Tracing mutations in a nanobody designed against a bacterial DUF4402 protein

The target was a bacterial DUF4402 domain-containing protein, or possibly one domain of it, with this sequence: MKRKWAAITAGALLATLVASHGWAQEMVIQNNRGLSFGSFVAGSGGSVAVSPSGQRSAGGDVLLIRSGEGIAAEFTVTGDTQATYTIQLPGDDFVTLTGPGSDMFINAFTSAPSGAGGQLSAGGSQSLTVGGTLNVGIAQGPGDYAGTFSVIVNYN

The starting binder was a nanobody (VHH) with this sequence: QVQLVESGGGLVQPGGSLRLSCAASGFTFSKYIMSWVRQAPGEGFEWVSSINSRGKTEDGDSAKGRFTTSRDDAKNTLYLQMSNLQPEDTGVYYCATVLETGPFGGDPSWGQGTQVTVSS

Folding the sequences together gives this model.
Amino acid sequence: MKRKWAAITAGALLATLVASHGWAQEMVIQNNRGLSFGSFVAGSGGSVAVSPSGQRSAGGDVLLIRSGEGIAAEFTVTGDTQATYTIQLPGDDFVTLTGPGSDMFINAFTSAPSGAGGQLSAGGSQSLTVGGTLNVGIAQGPGDYAGTFSVIVNYN
Amino acid sequence: QVQLVESGGGLVQPGGSLRLSCAASGFTFSKYIMSWVRQAPGEGFEWVSSINSRGKTEDGDSAKGRFTTSRDDAKNTLYLQMSNLQPEDTGVYYCATVLETGPFGGDPSWGQGTQVTVSS
């Protein structure tokens, strides 16, 4: 089938801001890869979700393009051995992807671990993965979209 | 070449106010989320606040109710208005942002910081 379309490739590059208080080992977070929603055809709009495990799904009329798979963001958190920490993700309507068409929000950020559930290993590290949900507008202009966001970690 | 330069720090008495500025250059300032982070002497970094490209803010616990973050995209400048300052607010205040600069994503770009000292 001949098809006239332009795939929308959306991705978010990742910021890490580290905040820690009063301690022998400063907490550090290193981004290993960014969040990507892959490629898709907007159709009459909807959403693309990427879970912290990297599973991508579409809502509404969005059609996913198989060759442009989603990628969860990944970080390495380091600090005091076995310390617990809190993960703070951006709120709704805060992070956008920008490109040739209208801005698209990334909402419903999720992570593994989440909330106050961070726990560094005996070696002083833990992998942290982050997903989210991209809102895709009706008649979303085709092309590449990008943006950045921050994940904040703090010792409990 | 990315540059973030903080200014406006100084010595104030408890209960006082300061306005910090961060002058940005070398990137499209209006596109990016900007953040304030501070570091007290001998301690780790603490996130203070972030502001998105649309002007919406998110505040850390230390900033809620006392600090207001704003931006002026025409001047490429980020601001932090601090009020009711207390000795525990003493530290170096940095502005930071994340730019698309690496093969796997980017680390924050940081300024050099500006010192805030709250002392009687």
């Amino acid at each position: 089938m001949k098809r006239k379309w332009a795939a929308i490739t959306a991705g978010a590059l990742l910021a890490t801001l580290v905040a820690s208080h009063g301690w022998a080992q400063e907490m550090v977070i290193q981004n290993n890869r960014g969040l990507s929603f892959g490629s898709f055809v907007a159709g009459s709009g909807g959403s693309v979700a990427v879970s912290p495990s990297g599973q991508r799904s579409a809502g509404g009329d969005v059609l996913l393009i198989r060759s442009g798979e989603g990628i969860a963001a990944e970080f390495t958190v380091t600090g005091d051995t076995q310390a617990t920490y809190t993960i703070q993700l951006p709120g709704d309507d805060f992070v956008t992807l920008t490109g040739p068409g209208s801005d698209m929000f990334i909402n419903a950020f999720t992570s593994a671990p989440s909330g106050a559930g961070g726990q560094l290993s005996a070696g002083g590290s833990q992998s942290l993965t982050v997903g989210g949900t991209l809102n895709v507008g009706i008649a979303q202009g085709p092309g590449d979209y990008a943006g950045t966001f921050s994940v904040i970690v703090n010792y409990n | 070449q990315v540059q973030l330069v903080e200014s406006g720090g100084g010595l104030v008495q408890p209960g006082g106010s300061l306005r910090l500025s961060c002058a940005a250059s070398g990137f499209t300032f209006s596109k990016y989320i900007m953040s304030w982070v501070r570091q007290a002497p001998g301690e780790g970094f603490e996130w203070v606040s972030s502001i998105n490209s649309r002007g919406k803010t998110e505040d850390g616990d230390s900033a809620k109710g006392r600090f207001t973050t704003s931006r002026d995209d025409a001047k490429n400048t980020l601001y932090l208005q601090m009020s009711n300052l207390q000795p525990e607010d003493t530290g170096v205040y940095y502005c930071a942002t994340v730019l698309e600069t690496g093969p796997f994503g980017g680390d924050p770009s940081w300024g050099q910081g500006t010192q805030v000292t709250v002392s009687s």

Residues are numbered sequentially along each chain, not by an antibody scheme. All structures and effects on binding described here were computed, not measured.

In the starting model, much of the site surrounded the target's Phe94, an aromatic residue in a loop. The binder touched it with Ile33 from CDR1, the first of its three variable loops, and with Ser50, Asn52, Lys56 and Glu58 from CDR2. The last three also formed hydrogen bonds to the target backbone at Phe94, Asp92 and Gly91, respectively. CDR3 met the target's Leu13, Ala15 and Thr148. The nanobody's framework took part too, with Trp47 resting against the target's Gln88 and Ile152.

A script chose the mutations. Each trial was made from, and compared with, the parent sequence, meaning the best design up to that point.

Trial 1 changed the binder's Pro108 to Ser in CDR3, where the proline had only grazed the target's Thr16. The variant scored below the parent sequence and was dropped. The nanobody adopted a different pose, with Ser108 against the target's Leu63 and Leu64 and hydrogen bonded to the Leu64 backbone. Removing proline's rigid ring may have let the loop settle differently. The new contacts belonged to another arrangement of the complex, so they could not be read as additions to the original interface.

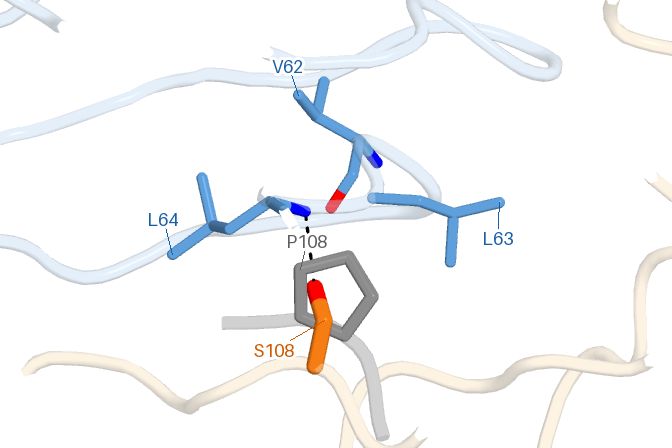
Pro108 to Ser, with the old binder laid onto the new pose, the old side chain in gray, the new one in orange and the target's Val62, Leu63 and Leu64 in blue. Only one of the repeated predictions is pictured each time, with dashes for its possible hydrogen bonds; some don't hold up in repeat predictions, and the text doesn't count them.

Trial 2 changed Ile33 to Asn in CDR1. The isoleucine had rested against the target's Phe94. Predicted affinity was far lower, and the parent sequence was kept. The variant could not be placed on the target with confidence, leaving no reliable contacts to inspect. Asparagine is close to isoleucine in size but polar, so the mutation probably removed a hydrophobic surface that the aromatic ring needed.

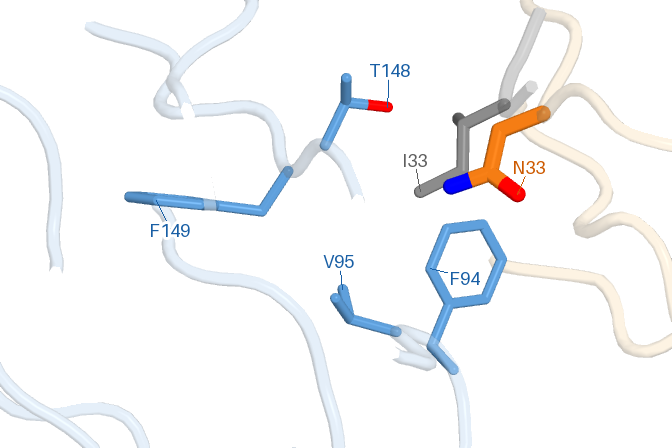
Ile33 to Asn, shown with the target's Phe94, Val95, Thr148 and Phe149.

In trial 3 the mutation was Ser50 to Val, at a CDR2 position that also touched the target's Phe94. It came out far behind in the prediction and was discarded. No trustworthy binding arrangement emerged. A hydrophobic side chain often suits a phenylalanine, but valine is bulkier than serine, branches close to the backbone and lacks a hydroxyl. There may have been too little room for it.

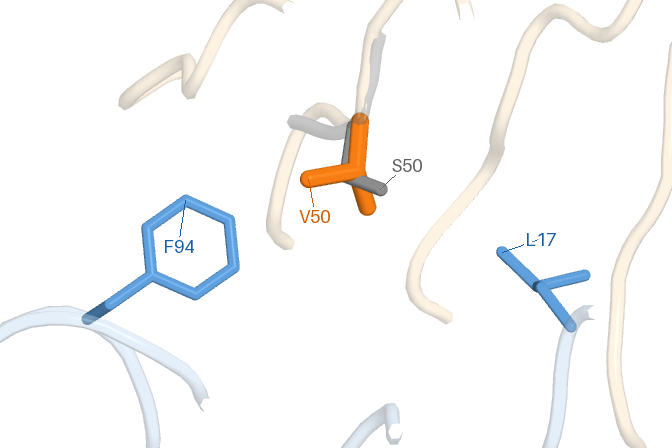
Ser50 to Val, shown with the target's Leu17 and Phe94.

Trial 4 changed Arg54 to Ile in CDR2, where the arginine had lain against the target's Phe105. This variant scored far below the parent sequence, so arginine stayed. Its position on the target was uncertain. One plausible reading is that the short, branched isoleucine offered neither the reach nor the polar tip that suited this part of the surface.

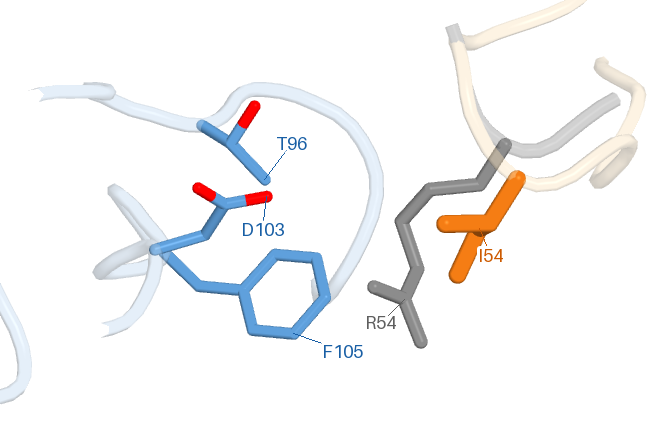
Arg54 to Ile, shown with the target's Thr96, Asp103 and Phe105.

Trial 5 tested Asn52 to Leu in CDR2. The asparagine had both touched the target's Phe94 and hydrogen bonded to its backbone. The mutation was expected to hurt greatly and was not kept. The model gave no dependable pose. Leucine resembles asparagine in shape, but its side chain cannot form hydrogen bonds, which makes the loss of that backbone bond a likely cause.

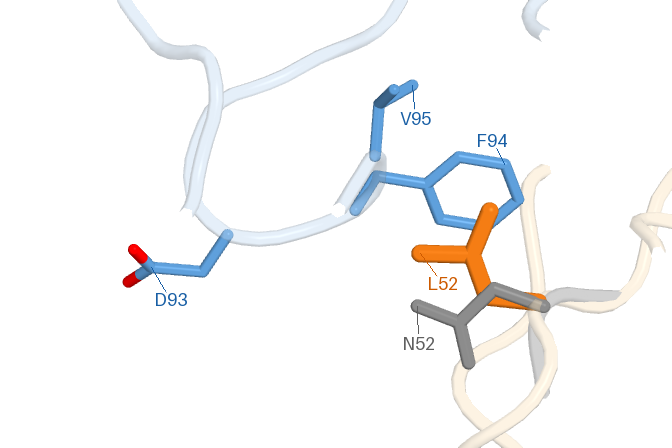
Asn52 to Leu, with the variant laid onto the earlier design's pose beside the target's Asp93, Phe94 and Val95.

Trial 6 changed Ala96 to Pro at the base of CDR3, where the alanine had made only faint contact with the target's Leu17. Predicted affinity was about the same, and the parent sequence stood. Pro96 had no consistent partner on the target. Elsewhere, the binder's Arg54 gained a salt bridge with the target's Asp103, but that did not translate into a clear advantage.

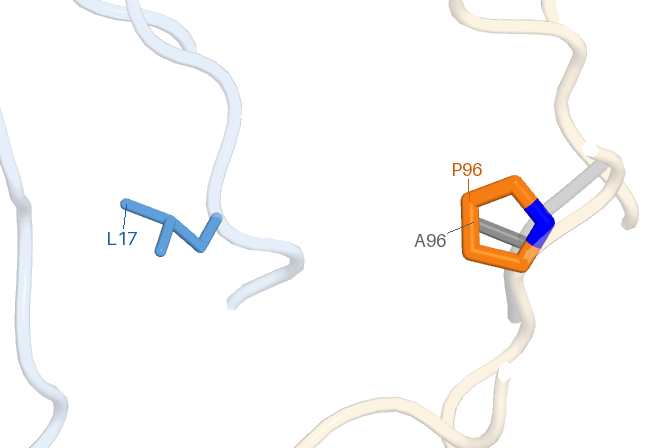
Ala96 to Pro, shown with the target's Leu17.

Trial 7 changed Pro108 to Arg, again replacing the CDR3 proline that brushed the target's Thr16. The variant came out ahead in the prediction and became the parent sequence. Arg108 itself held no steady contact with the target, and the gains appeared elsewhere. The binder's Phe45 formed a backbone-to-backbone hydrogen bond with the target's Leu17, its Arg54 formed a salt bridge with the target's Asp103, and its Glu100 hydrogen bonded to the backbone of the target's Gly147. The benefit was probably indirect, perhaps through a change in how CDR3 sat. Simply removing proline could not explain it, since serine had done that too.

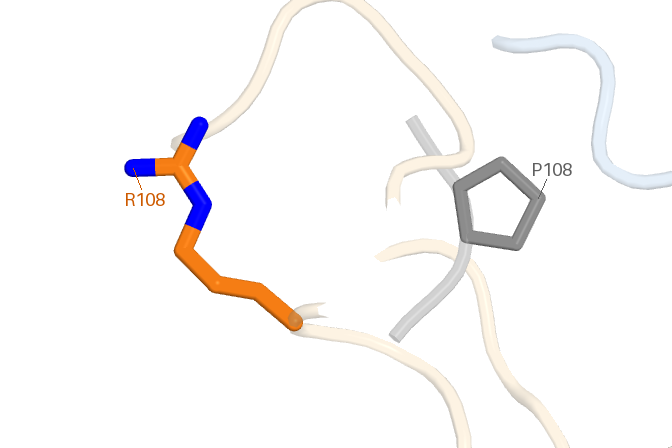
Pro108 to Arg, with the old binder laid onto the new pose and no target residue close enough to be drawn.

In trial 8 the mutation was Lys56 to Tyr in CDR2. The lysine had lain along the target's Phe94 and hydrogen bonded to the backbone of Asp92. Predicted affinity was lower, so lysine was retained. Tyr56 scarcely reached Phe94 and did not keep the bond to Asp92. The binder's Arg54 traded its salt bridge for a hydrogen bond to the backbone of the target's Asp93, and the binder's Phe45 lost its bond to the target's Leu17. Lysine's flexible chain could apparently follow the aromatic ring while presenting its amine to the backbone, a combination the stiffer tyrosine did not reproduce.

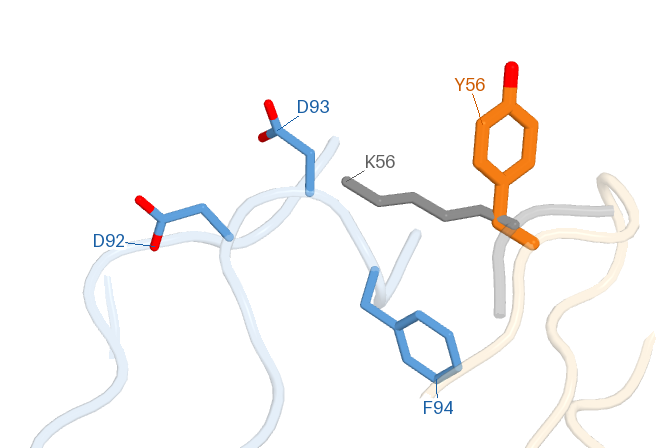
Lys56 to Tyr, shown with the target's Asp92, Asp93 and Phe94.

Trial 9 changed Asn52 to Ile in CDR2, where the asparagine still touched the target's Phe94 and bonded to its backbone. The variant scored far below the parent sequence and was set aside. As with leucine, no convincing complex was predicted. Two differently shaped hydrophobic residues had now fared alike, strengthening the inference that this position depended on its hydrogen-bonding amide.

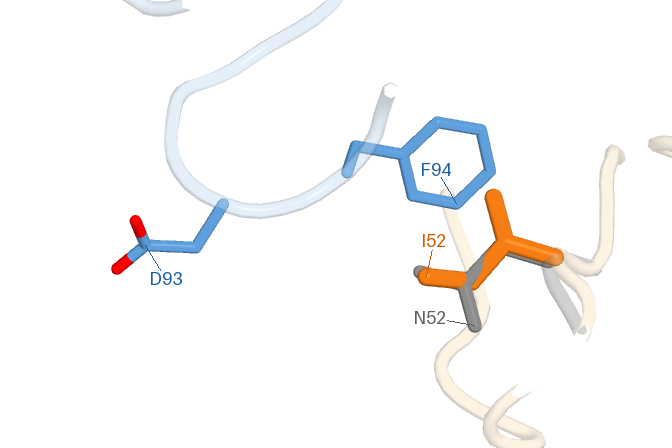
Asn52 to Ile, with the variant laid onto the earlier design's pose beside the target's Asp93 and Phe94.

Trial 10 tested Arg54 to Tyr in CDR2. In the parent sequence, the arginine touched the target's Phe105 and formed the salt bridge with Asp103. The mutation was expected to help, and it was carried forward alongside Arg108. Tyr54 lay against the target's Thr96 and Phe105 and hydrogen bonded to Asp103. Meanwhile, the binder's Trp47 lost contact with the target's Gln88, as did its Trp110 with the target's Leu14. Tyrosine shares with arginine a long reach and a polar tip, both missing from isoleucine, and its broad ring may have covered this patch better than either.

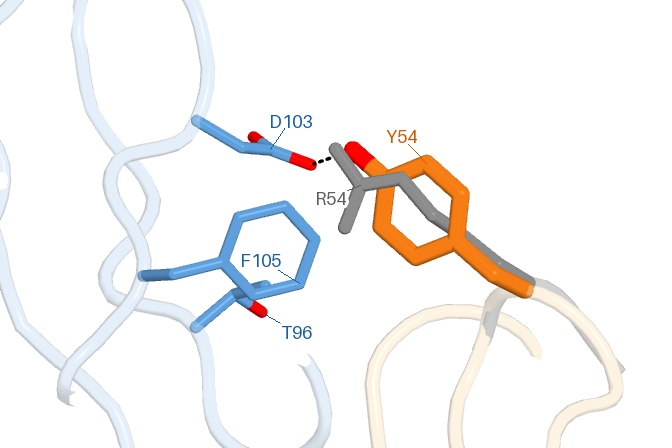
Arg54 to Tyr, shown with the target's Thr96, Asp103 and Phe105.

Trial 11 changed Ile51 to Leu, at a CDR2 position in marginal contact with the target's Phe94. The two designs came out roughly level in the prediction, and isoleucine stayed. Leu51 made similarly faint contact. Although it lay between two sensitive positions, this side chain probably contributed too little to the interface for a conservative swap to matter.

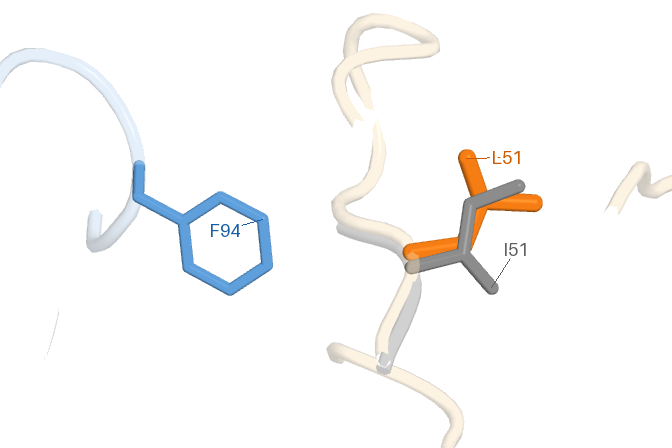
Ile51 to Leu, shown with the target's Phe94.

Trial 12 changed Gly106 to Pro in CDR3, where the glycine had just skimmed the target's Asn31. Predicted affinity was essentially unchanged, so the mutation was not adopted. Pro106 rested against the target's Leu14. The contacts did not explain why this new hydrophobic pairing brought no net gain.

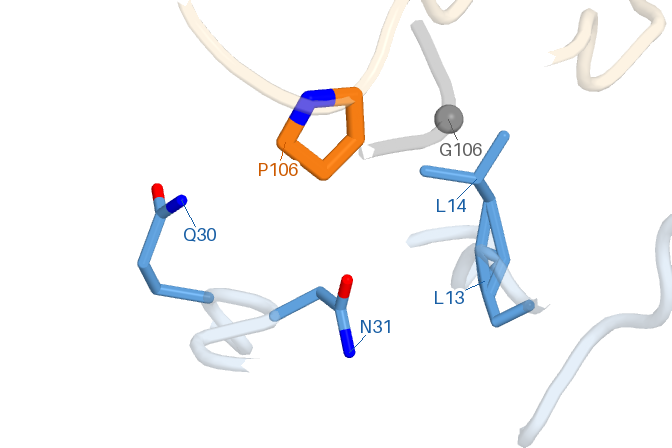
Gly106 to Pro, shown with the target's Leu13, Leu14, Gln30 and Asn31.

In trial 13 the mutation was Arg108 to Ile in CDR3. The arginine had no persistent contact with the target. The variant scored above the parent sequence and replaced it, keeping Tyr54. Ile108 nestled against the target's Ala12 and Leu13. Nearby, the backbone of the binder's Gly106 gained hydrogen bonds to the target's Asn31 and to the backbone of its Ala10. The binder's Trp47 regained contact with the target's Gln88, while its Glu100 lost the bond to the target's Gly147. Isoleucine probably suited this nonpolar stretch better than serine or arginine, without constraining the backbone as proline did.

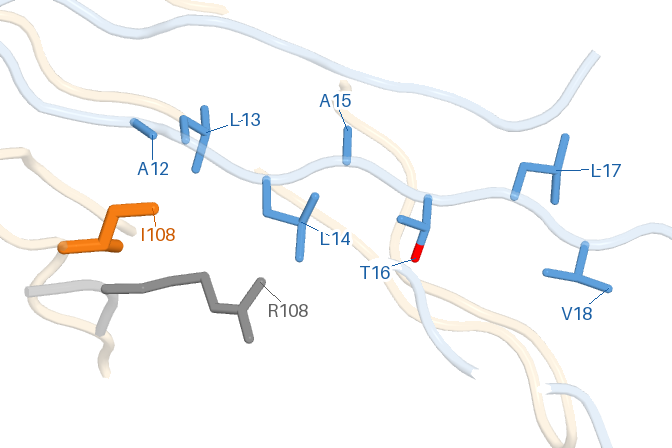
Arg108 to Ile, shown with the target's stretch from Ala12 to Val18.

Trial 14 changed Ile33 to Leu in CDR1, where the isoleucine now touched both Phe94 and Val95 of the target. The variant came out far behind in the prediction and was dropped. Leu33 still met Phe94 but no longer Val95. More distant contacts also disappeared: the binder's Trp47 and Glu100 parted from the target's Gln88 and Thr9, respectively, and its Gly106 lost the backbone bond to the target's Ala10. Together with the asparagine result, this suggested that the position needed isoleucine's particular shape as well as its hydrophobicity.

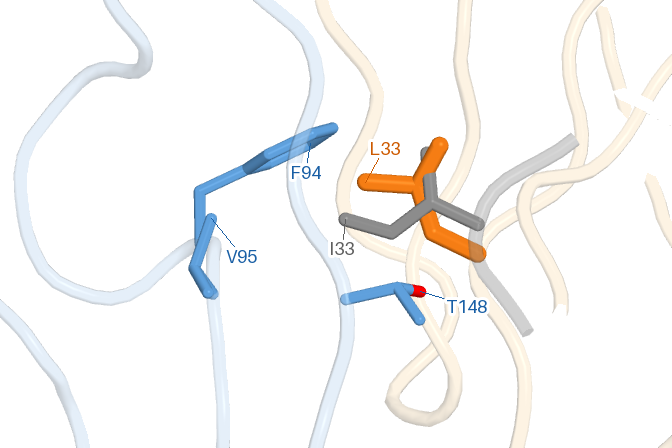
Ile33 to Leu, shown with the target's Phe94, Val95 and Thr148.

Trial 15 tested Ser50 to Ile in CDR2, where the serine still sat against the target's Phe94. Predicted affinity was much lower, and serine was kept. Ile50 also touched Phe94, but the binder's Ile33 lost contact with the target's Val95, and its Phe45 lost a backbone-to-backbone bond with the target's Thr16. As with valine, a larger branched side chain may have crowded the space around Phe94 and disturbed the wider fit.

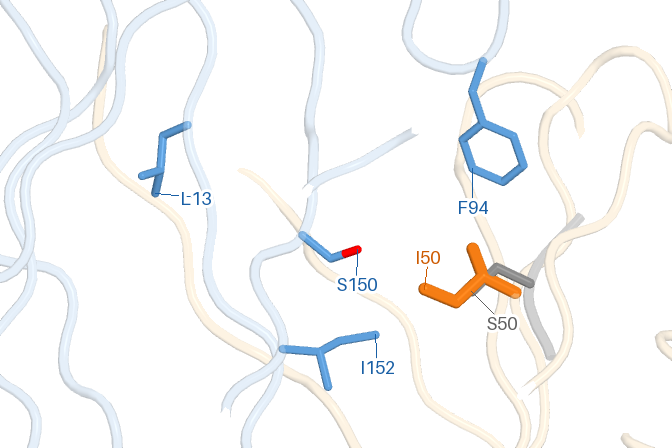
Ser50 to Ile, shown with the target's Leu13, Phe94, Ser150 and Ile152.

The best design overall came from trial 13. It differed from the start by Arg54 to Tyr and Pro108 to Ile, the latter reached by way of arginine. It scored far above the starting design, and its interface was predicted with confidence. Its sequence was: QVQLVESGGGLVQPGGSLRLSCAASGFTFSKYIMSWVRQAPGEGFEWVSSINSYGKTEDGDSAKGRFTTSRDDAKNTLYLQMSNLQPEDTGVYYCATVLETGPFGGDISWGQGTQVTVSS

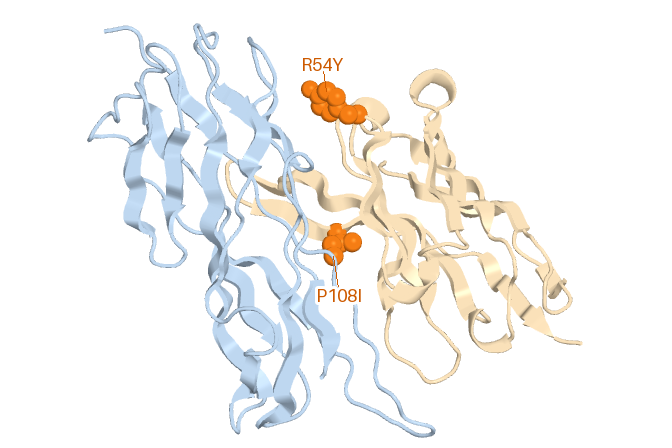
The whole final complex, with the target in pale blue, the binder in pale orange and the changed side chains, Tyr54 and Ile108, as orange spheres.

The predictions favored a binder that fitted closely around the target's Phe94. That meant isoleucine at binder position 33, a small serine at 50, and Asn52, Lys56 and Glu58 to touch that residue while hydrogen bonding to the backbone of its loop, although Glu58 was never varied. At position 54 they favored a long side chain with a polar tip, with tyrosine the best of those tried, lying against the target's Thr96 and bonding to Asp103.

Along the target's stretch from Ala7 to Thr16, the predictions favored a hydrophobic isoleucine at binder position 108, facing the target's Ala12 and Leu13. In the final model, the binder's Val37 and Trp47 also met Leu13, while its Phe45, Val98, Pro103, Phe104 and Gly106 held the target through backbone hydrogen bonds. The changes to avoid, as predicted, were serine at 108, added branched bulk at 50, nonpolar replacements at 52 or 54, tyrosine in place of the flexible lysine at 56, and a change of polarity or even of branching at 33.